# Tuning a minibinder against a Bacteroidota galectin domain

The target was a galectin domain-containing protein from Bacteroidota: MIEGEKYTEDVKTYFNYLITEFGFRMSNEKIRCNAFYDLQYSDGNRIVSVSYENIEDYLQVIVYMLQNGKLPDYDDKTKTLHLNRLNAQVMSIIDRNEIGLNNEFIVKFNPKLEIEKQWLKSAKELRLCLKHFKEIQ

The starting design was an 88-residue minibinder: NSEYGEPVFIREEDGYKVYELRAKSGIVRHIPVKEDRDEKLSDEEKERLKKVMIKLLEIADKNNMPKEEEFVGIVKGKRVDVIVRKIN

Folding the sequences together gives this model.
Amino acid sequence: MIEGEKYTEDVKTYFNYLITEFGFRMSNEKIRCNAFYDLQYSDGNRIVSVSYENIEDYLQVIVYMLQNGKLPDYDDKTKTLHLNRLNAQVMSIIDRNEIGLNNEFIVKFNPKLEIEKQWLKSAKELRLCLKHFKEIQ
Amino acid sequence: NSEYGEPVFIREEDGYKVYELRAKSGIVRHIPVKEDRDEKLSDEEKERLKKVMIKLLEIADKNNMPKEEEFVGIVKGKRVDVIVRKIN
Repeated sequence: MIEGEKYTEDVKTYFNYLITEFGFRMSNEKIRCNAFYDLQYSDGNRIVSVSYENIEDYLQVIVYMLQNGKLPDYDDKTKTLHLNRLNAQVMSIIDRNEIGLNNEFIVKFNPKLEIEKQWLKSAKELRLCLKHFKEIQ
Repeated sequence: NSEYGEPVFIREEDGYKVYELRAKSGIVRHIPVKEDRDEKLSDEEKERLKKVMIKLLEIADKNNMPKEEEFVGIVKGKRVDVIVRKIN
């Protein structure tokens, strides 16, 4: 079980580029006991949700495309964009050199736990997807 | 320490399947669960969900959670919406 403060600290650290590179800002923080955590970032048109289910140890990174300022349904196939699908799309069009450059993103962090390494990997993958977001939409 | 037995399906309401869990202490809890429309759970995944429900109740009891709170559960990569509800 990961503590909510630890999750929040790590995610804010690894995903800070949402604020500094892509113009997002923190828009919501949900801490449901020590069972479920969700940090959300908004740029006015999209919501990036970084959530962690602490029972099955499952991280989800989702980009919600807002429609009239409203979140789409979780199961919306066109507006609720899961990282694994975004990553597959970007990898089909990306230059290998850019993958290597993006890997330098994670060098400045020193995660200690295996789960933190997974969170950092997801942050790295999302960063590349956001750089090419218009191309893969 | 609450020792909940296996969840038992008791009814459907408003698109939720409601499960009842009984602790050895005599405490009774209800957990409404709503599956993703496009991702139905297999029998194996349903058994895993029962274990998740028990852990959610243990966490709720330990933290003196409010009477009702919505959670998102993930079972082998599939989302379920879960409501943890105290029955007094």

The site mixed hydrophobic and charged surfaces. The binder's first helix lay against target I55 and E56, while its fourth strand ran past target R32, A35, F36, E53 and Y58. A binder loop faced the acidic target residues D73 and D75, and the fifth strand reached target Y74.

All structures and binding effects here were predicted by computation, not measured in experiments. Each mutant was built from, and compared with, the best design so far, called the parent. Mutations always refer to binder residues.

## 1. D36S

Carrying D36S, the modelled complex appeared more stable than the parent's. The loop aspartate had sat close to target D75, pairing two negative charges. Serine instead hydrogen-bonded to D75 and touched target Y74, probably turning a repulsion into an attraction. This mutant became the parent.

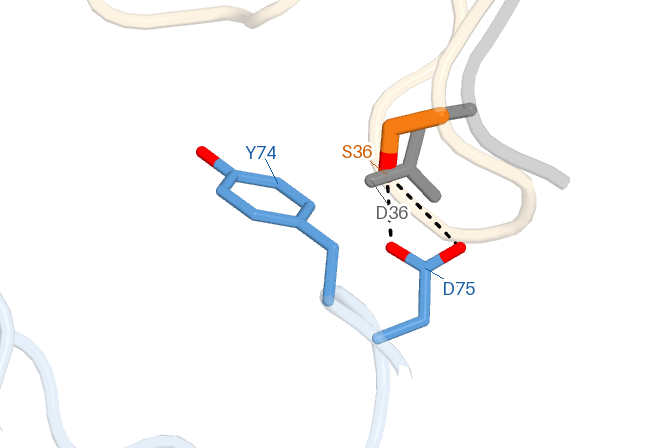
D36S beside target Y74 and D75, with the old side chain gray, the new one orange and target residues blue. Each close-up shows one of several predicted models, with close polar atoms joined by dashes; the text follows the consensus of the predictions, so the two can differ.

## 2. R79D

For R79D, the call was that predicted binding fell sharply. The fifth-strand arginine had rested against target Y74, and the mutant could not be placed reliably. Aspartate may have been too short for the ring and unwelcome near the target's acidic loop. R79 stayed.

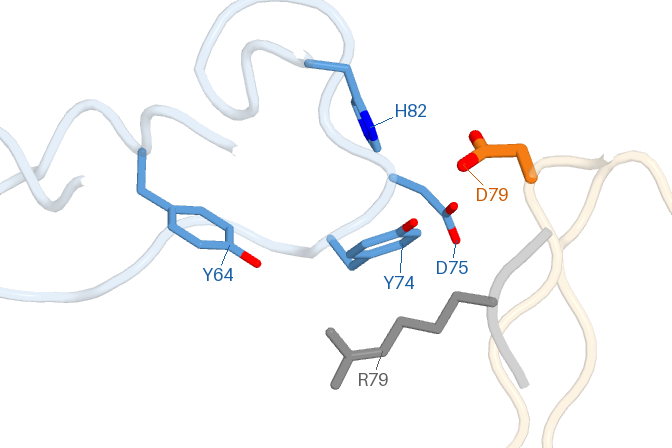
R79D overlaid on the parent's pose, near target Y64, Y74 and D75.

## 3. I59H

The binder with I59H was a much weaker predicted hit than the parent. This helix isoleucine had nestled against target A35 and I55, and histidine left no dependable pose. A polar ring probably suited that greasy patch poorly, and the mutation was dropped.

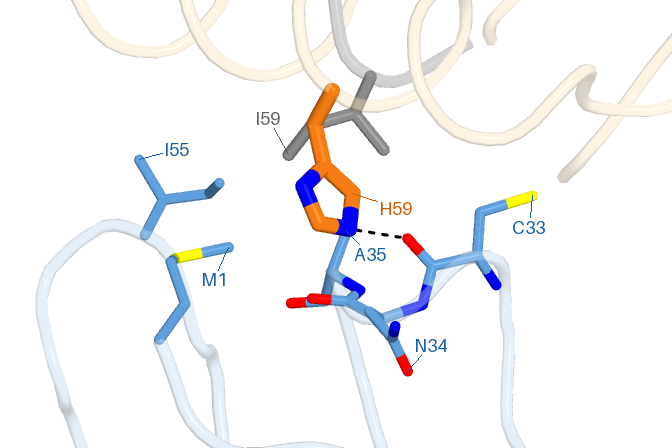
I59H among target M1, N34, A35 and I55.

## 4. F71D + R79K

With F71D + R79K, the computed complex looked far less stable than the parent's. F71 had covered target R32 and A35, while R79 met target Y74. The mutant's placement was uncertain. Trading an aromatic ring for a charge could have been costly, but neither mutation was isolated, and neither was kept.

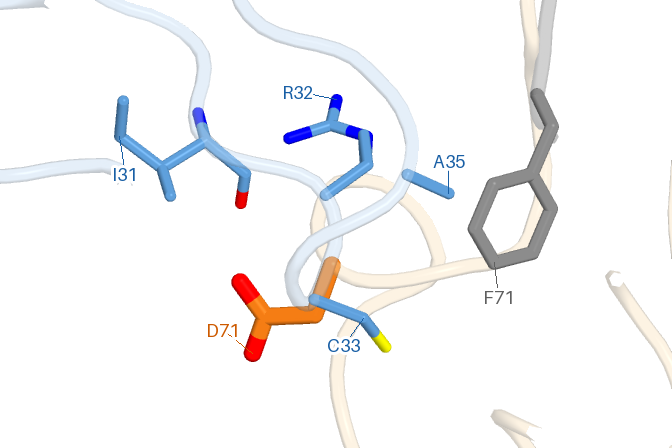
F71D overlaid on the parent's pose, near target R32, C33 and A35.

## 5. R37V + R79K

The prediction for R37V + R79K was a steep drop in binding. R37 had made a backbone hydrogen bond to target D75, and R79 had leaned on target Y74. No trustworthy pose emerged, and both arginines stayed. Sharing R79K with the previous mutant cast suspicion on lysine without proving it responsible.

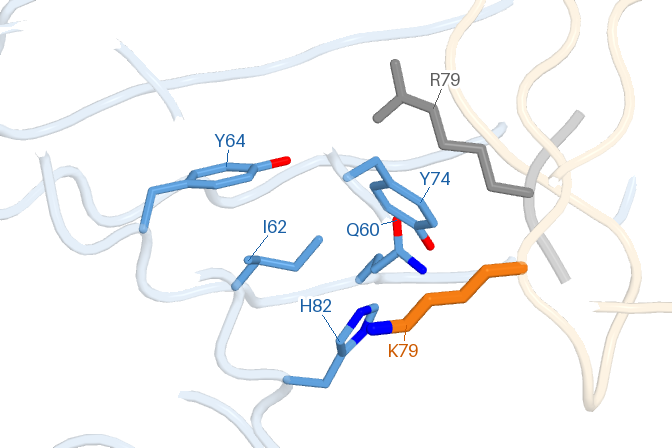
R79K overlaid on the parent's pose, near target Q60, Y64 and Y74.

## 6. G73L

G73L made the binder a much stronger predicted hit. The fourth-strand glycine had grazed target E53, and leucine only brushed target E53 and I55. Elsewhere, binder D38 gained contact with target D75, and binder I59 with target N34.

Those light touches hardly explained so large a gain. Leucine may have steadied the strand, since glycine is flexible and generally a poor sheet former. G73L joined D36S in the parent.

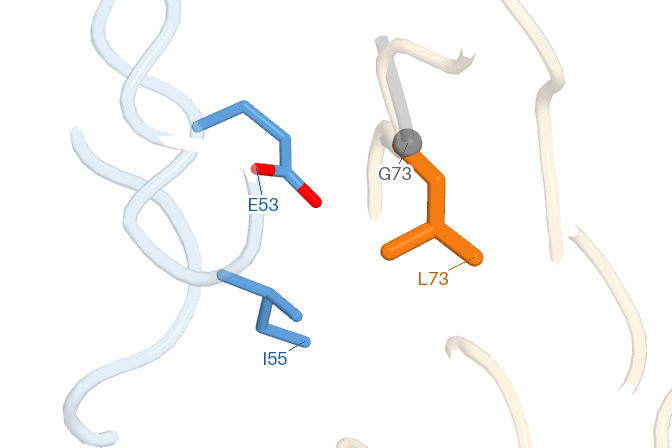
G73L beside target E53 and I55.

## 7. D38Y + I59F

Carrying D38Y + I59F, the modelled complex appeared far less stable. D38 had touched target D75 despite their like charges, whereas tyrosine found no lasting partner. F59 kept isoleucine's contacts with target M1, A35 and I55 but lost N34.

The binder loop also changed its grip. S36 and R37 lost their hydrogen bonds to target D75, and R37 its salt bridge to target D73. Instead, R37 met target Y74, and both R37 and binder K40 paired with target D75. Either mutation could have caused the decline, and both were discarded.

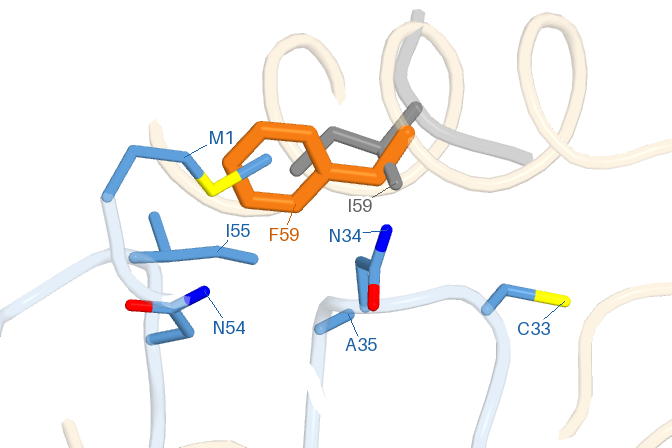
I59F among target M1, N34, A35 and I55.

## 8. I74L + G77V

For I74L + G77V, computed binding was far down. Strand residue I74 had pressed against target E53 and Y58, while loop residue G77 skimmed that tyrosine. The mutant had no reliable pose, so contacts could not show which change mattered. The parent stood.

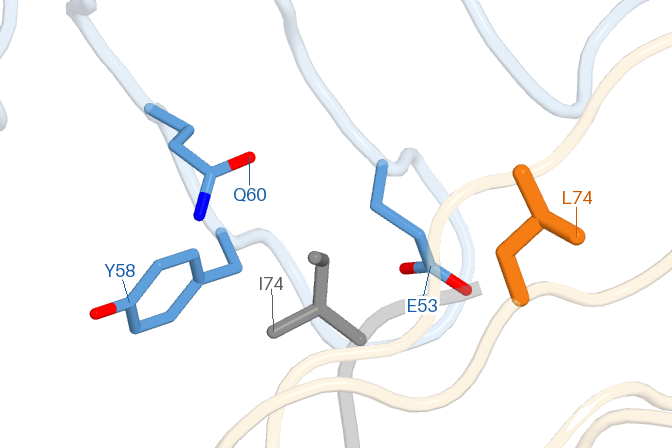
I74L overlaid on the parent's pose, near target E53, Y58 and Q60.

## 9. I74L

The binder with I74L alone was predicted to be a hit comparable to the parent. Leucine preserved the contacts with target E53 and Y58 and added Q60, but was not adopted. This pointed to G77V as the problem in the previous pair, at least alongside leucine.

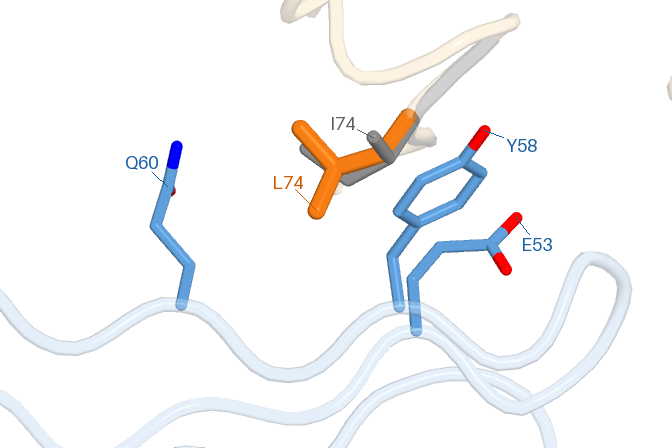
I74L beside target E53, Y58 and Q60.

## 10. E39N + L73I

With E39N + L73I, the predicted complex seemed about as stable as the parent's. Position 39 traded a faint touch on target Y74 for one on D75, and isoleucine, like leucine, brushed target E53 and I55. Binder D38 gained a backbone hydrogen bond to target D75 without evident benefit. Neither mutation was kept.

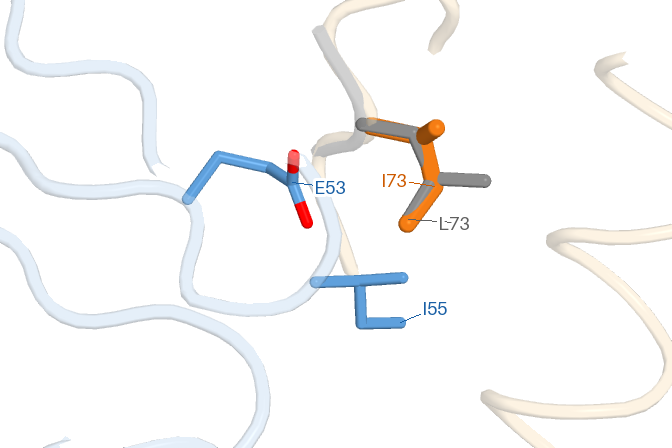
L73I, from the double mutant, beside target E53 and I55.

## 11. L73I

The call for L73I alone was that predicted binding stayed flat. Isoleucine grazed target E53 and lost leucine's faint touch on target I55. That fitted the idea that this position supported the strand more than it gripped the target. Leucine remained.

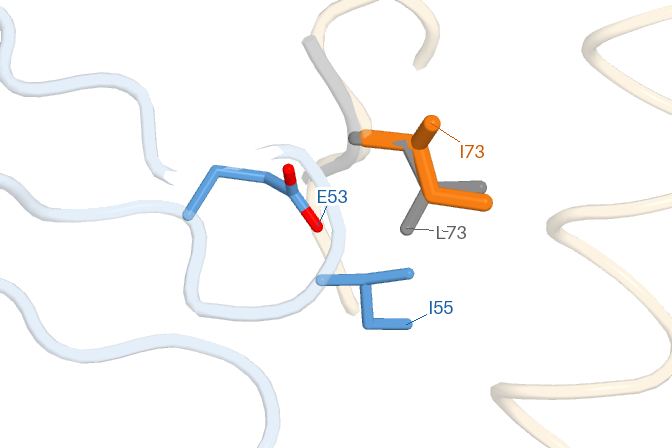
L73I beside target E53 and I55.

## 12. E69M + I74F

The binder with E69M + I74F was a stronger predicted hit than the parent. Methionine gave up glutamate's salt bridge to target R32 but still lay against it. F74 held on to target E53 and Y58 and reached Q60, while binder L73 settled against target E53.

An aromatic ring may have covered this surface better, though the credit could not be divided between the mutations. Both entered the parent.

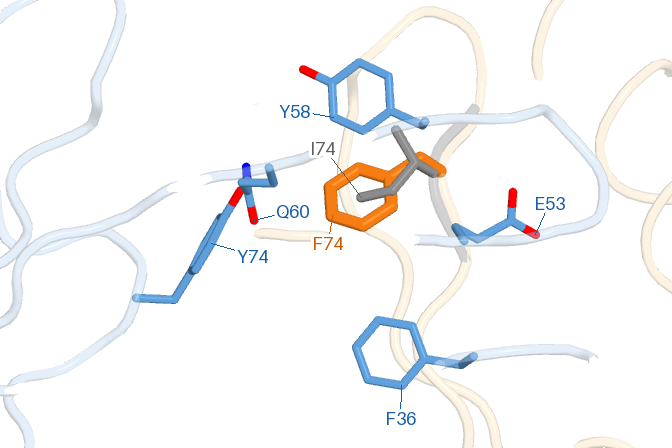
I74F among target F36, E53, Y58 and Q60.

## 13. N63H

Carrying N63H, the modelled complex looked much less stable. Histidine touched target C33 as asparagine had, but the binder shifted. Binder S36 and R37 lost their hydrogen bonds to target D75, and R37 its salt bridge to target D73. Accommodating the ring may have pulled that loop out of position, so N63 stayed.

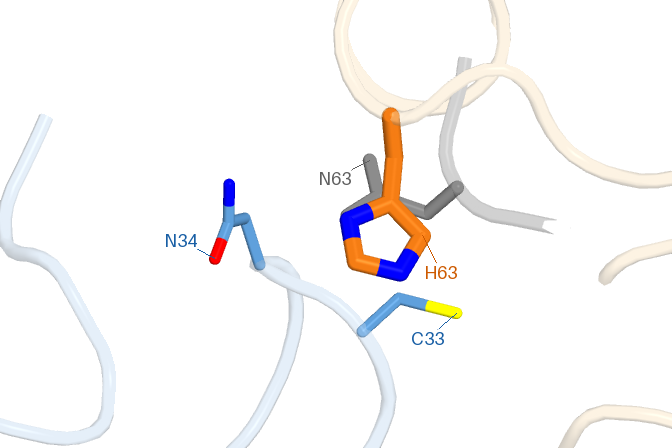
N63H beside target C33 and N34.

## 14. N63E

For N63E, computed binding was essentially level. Glutamate retained the contact with target C33 and added a hydrogen bond to target N34. Its flexible chain perhaps fitted where histidine's ring had not, but the parent went unchanged.

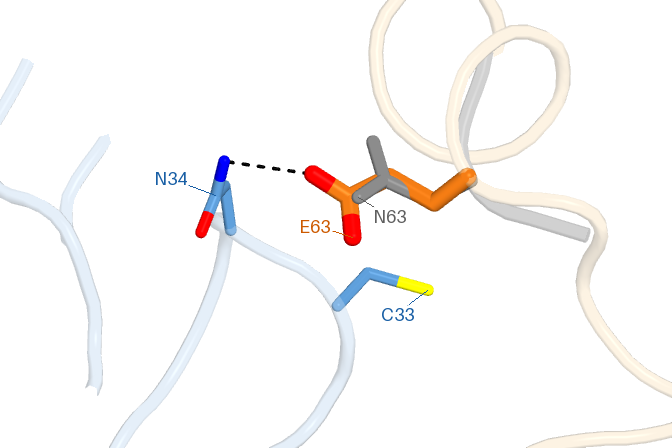
N63E beside target C33 and N34.

## 15. V52K

V52K gave a predicted hit on a par with the parent. Lysine kept the helix valine's contacts with target I55 and E56 and formed salt bridges to target E53 and E56. Binder S36 also met target Y74, and binder F74 gained a backbone hydrogen bond to target E53. The cost of desolvating and ordering lysine may have cancelled these gains. Valine stayed.

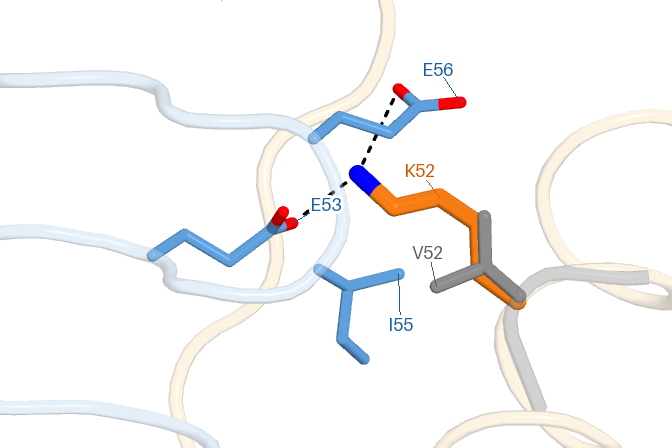
V52K beside target E53, I55 and E56.

## 16. V72A + F74V

With V72A + F74V, the computed complex appeared far less stable. V72 had sat against target F36, and F74 against target E53, Y58 and Q60. Shrinking both left no convincing pose, plausibly because too much packing surface was removed. Their separate costs were unknown, and both were rejected.

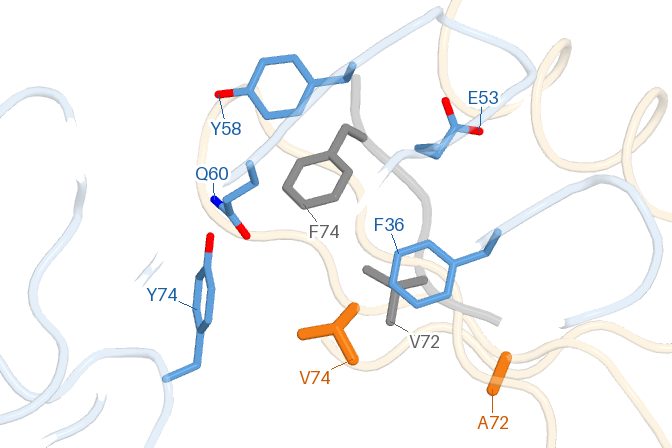
V72A + F74V overlaid on the parent's pose, near target F36, E53, Y58 and Q60.

## 17. D38H

The prediction for D38H was little change in binding. Aspartate had combined an unfavorable approach to target D75 with a salt bridge to target K77. Histidine touched both with neither charge interaction, probably an even trade, and was not carried forward.

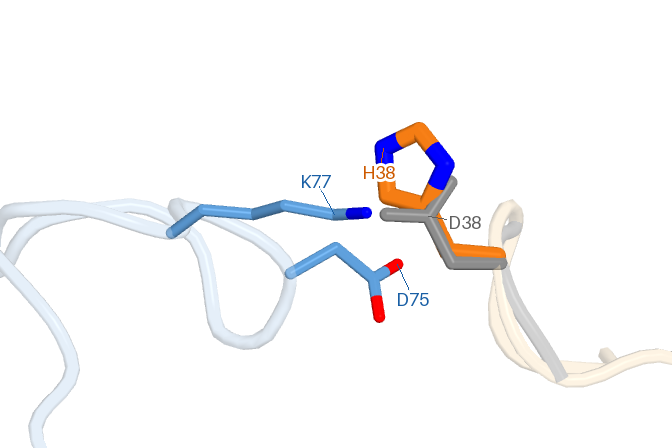
D38H beside target D75 and K77.

## 18. G77Y

The binder with G77Y was a far weaker predicted hit. Glycine had only skimmed target Y58, and the mutant could not be placed with any certainty. Together with the G77V pair, this suggested that the loop needed glycine's small size or backbone freedom. G77 stayed.

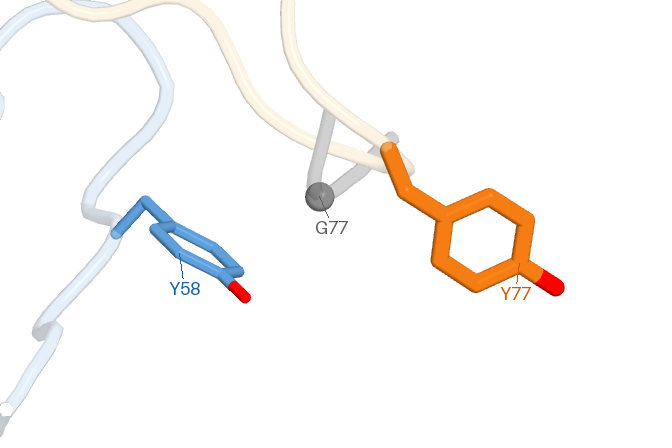
G77Y overlaid on the parent's pose, beside target Y58.

## What this target wants from a binder

The best design carried D36S + E69M + G73L + I74F and was predicted to bind far better than the start, with a confidently modelled interface.

Its sequence was: NSEYGEPVFIREEDGYKVYELRAKSGIVRHIPVKESRDEKLSDEEKERLKKVMIKLLEIADKNNMPKEMEFVLFVKGKRVDVIVRKIN

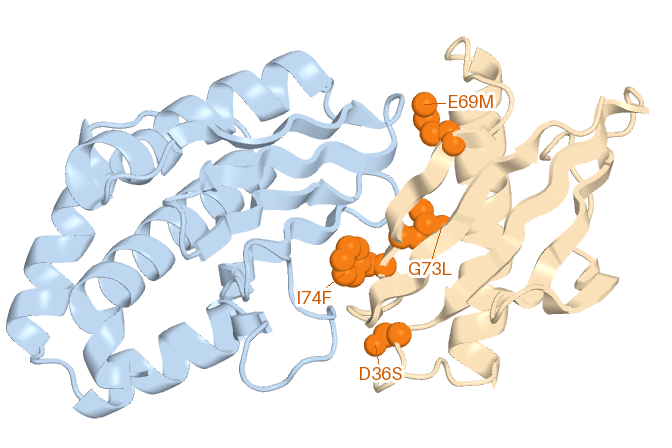
The final complex, with the target pale blue, the binder pale orange and side chains changed from the start as orange spheres.

The predictions favored a hydrophobic fourth strand on the binder: M69 and F71 by target R32, V72 on target F36, and F74 across target E53, Y58 and Q60. Binder position 73 did well with leucine or isoleucine and much worse with glycine. On the helix, isoleucine remained the preferred choice at 59, facing target A35 and I55.

Opposite the target's acidic loop, the models favored a small, neutral hydrogen-bonding residue at binder position 36, with arginines retained at 37 and 79. Binder positions 38, 39 and 52 tolerated the alternatives tried, and 63 accepted glutamate, but extra polar contacts did not by themselves improve predicted binding.

The predictions argued against aspartate at binder positions 36 or 79, histidine at 59 or 63, bulk at 77, and shrinking 72 and 74 together.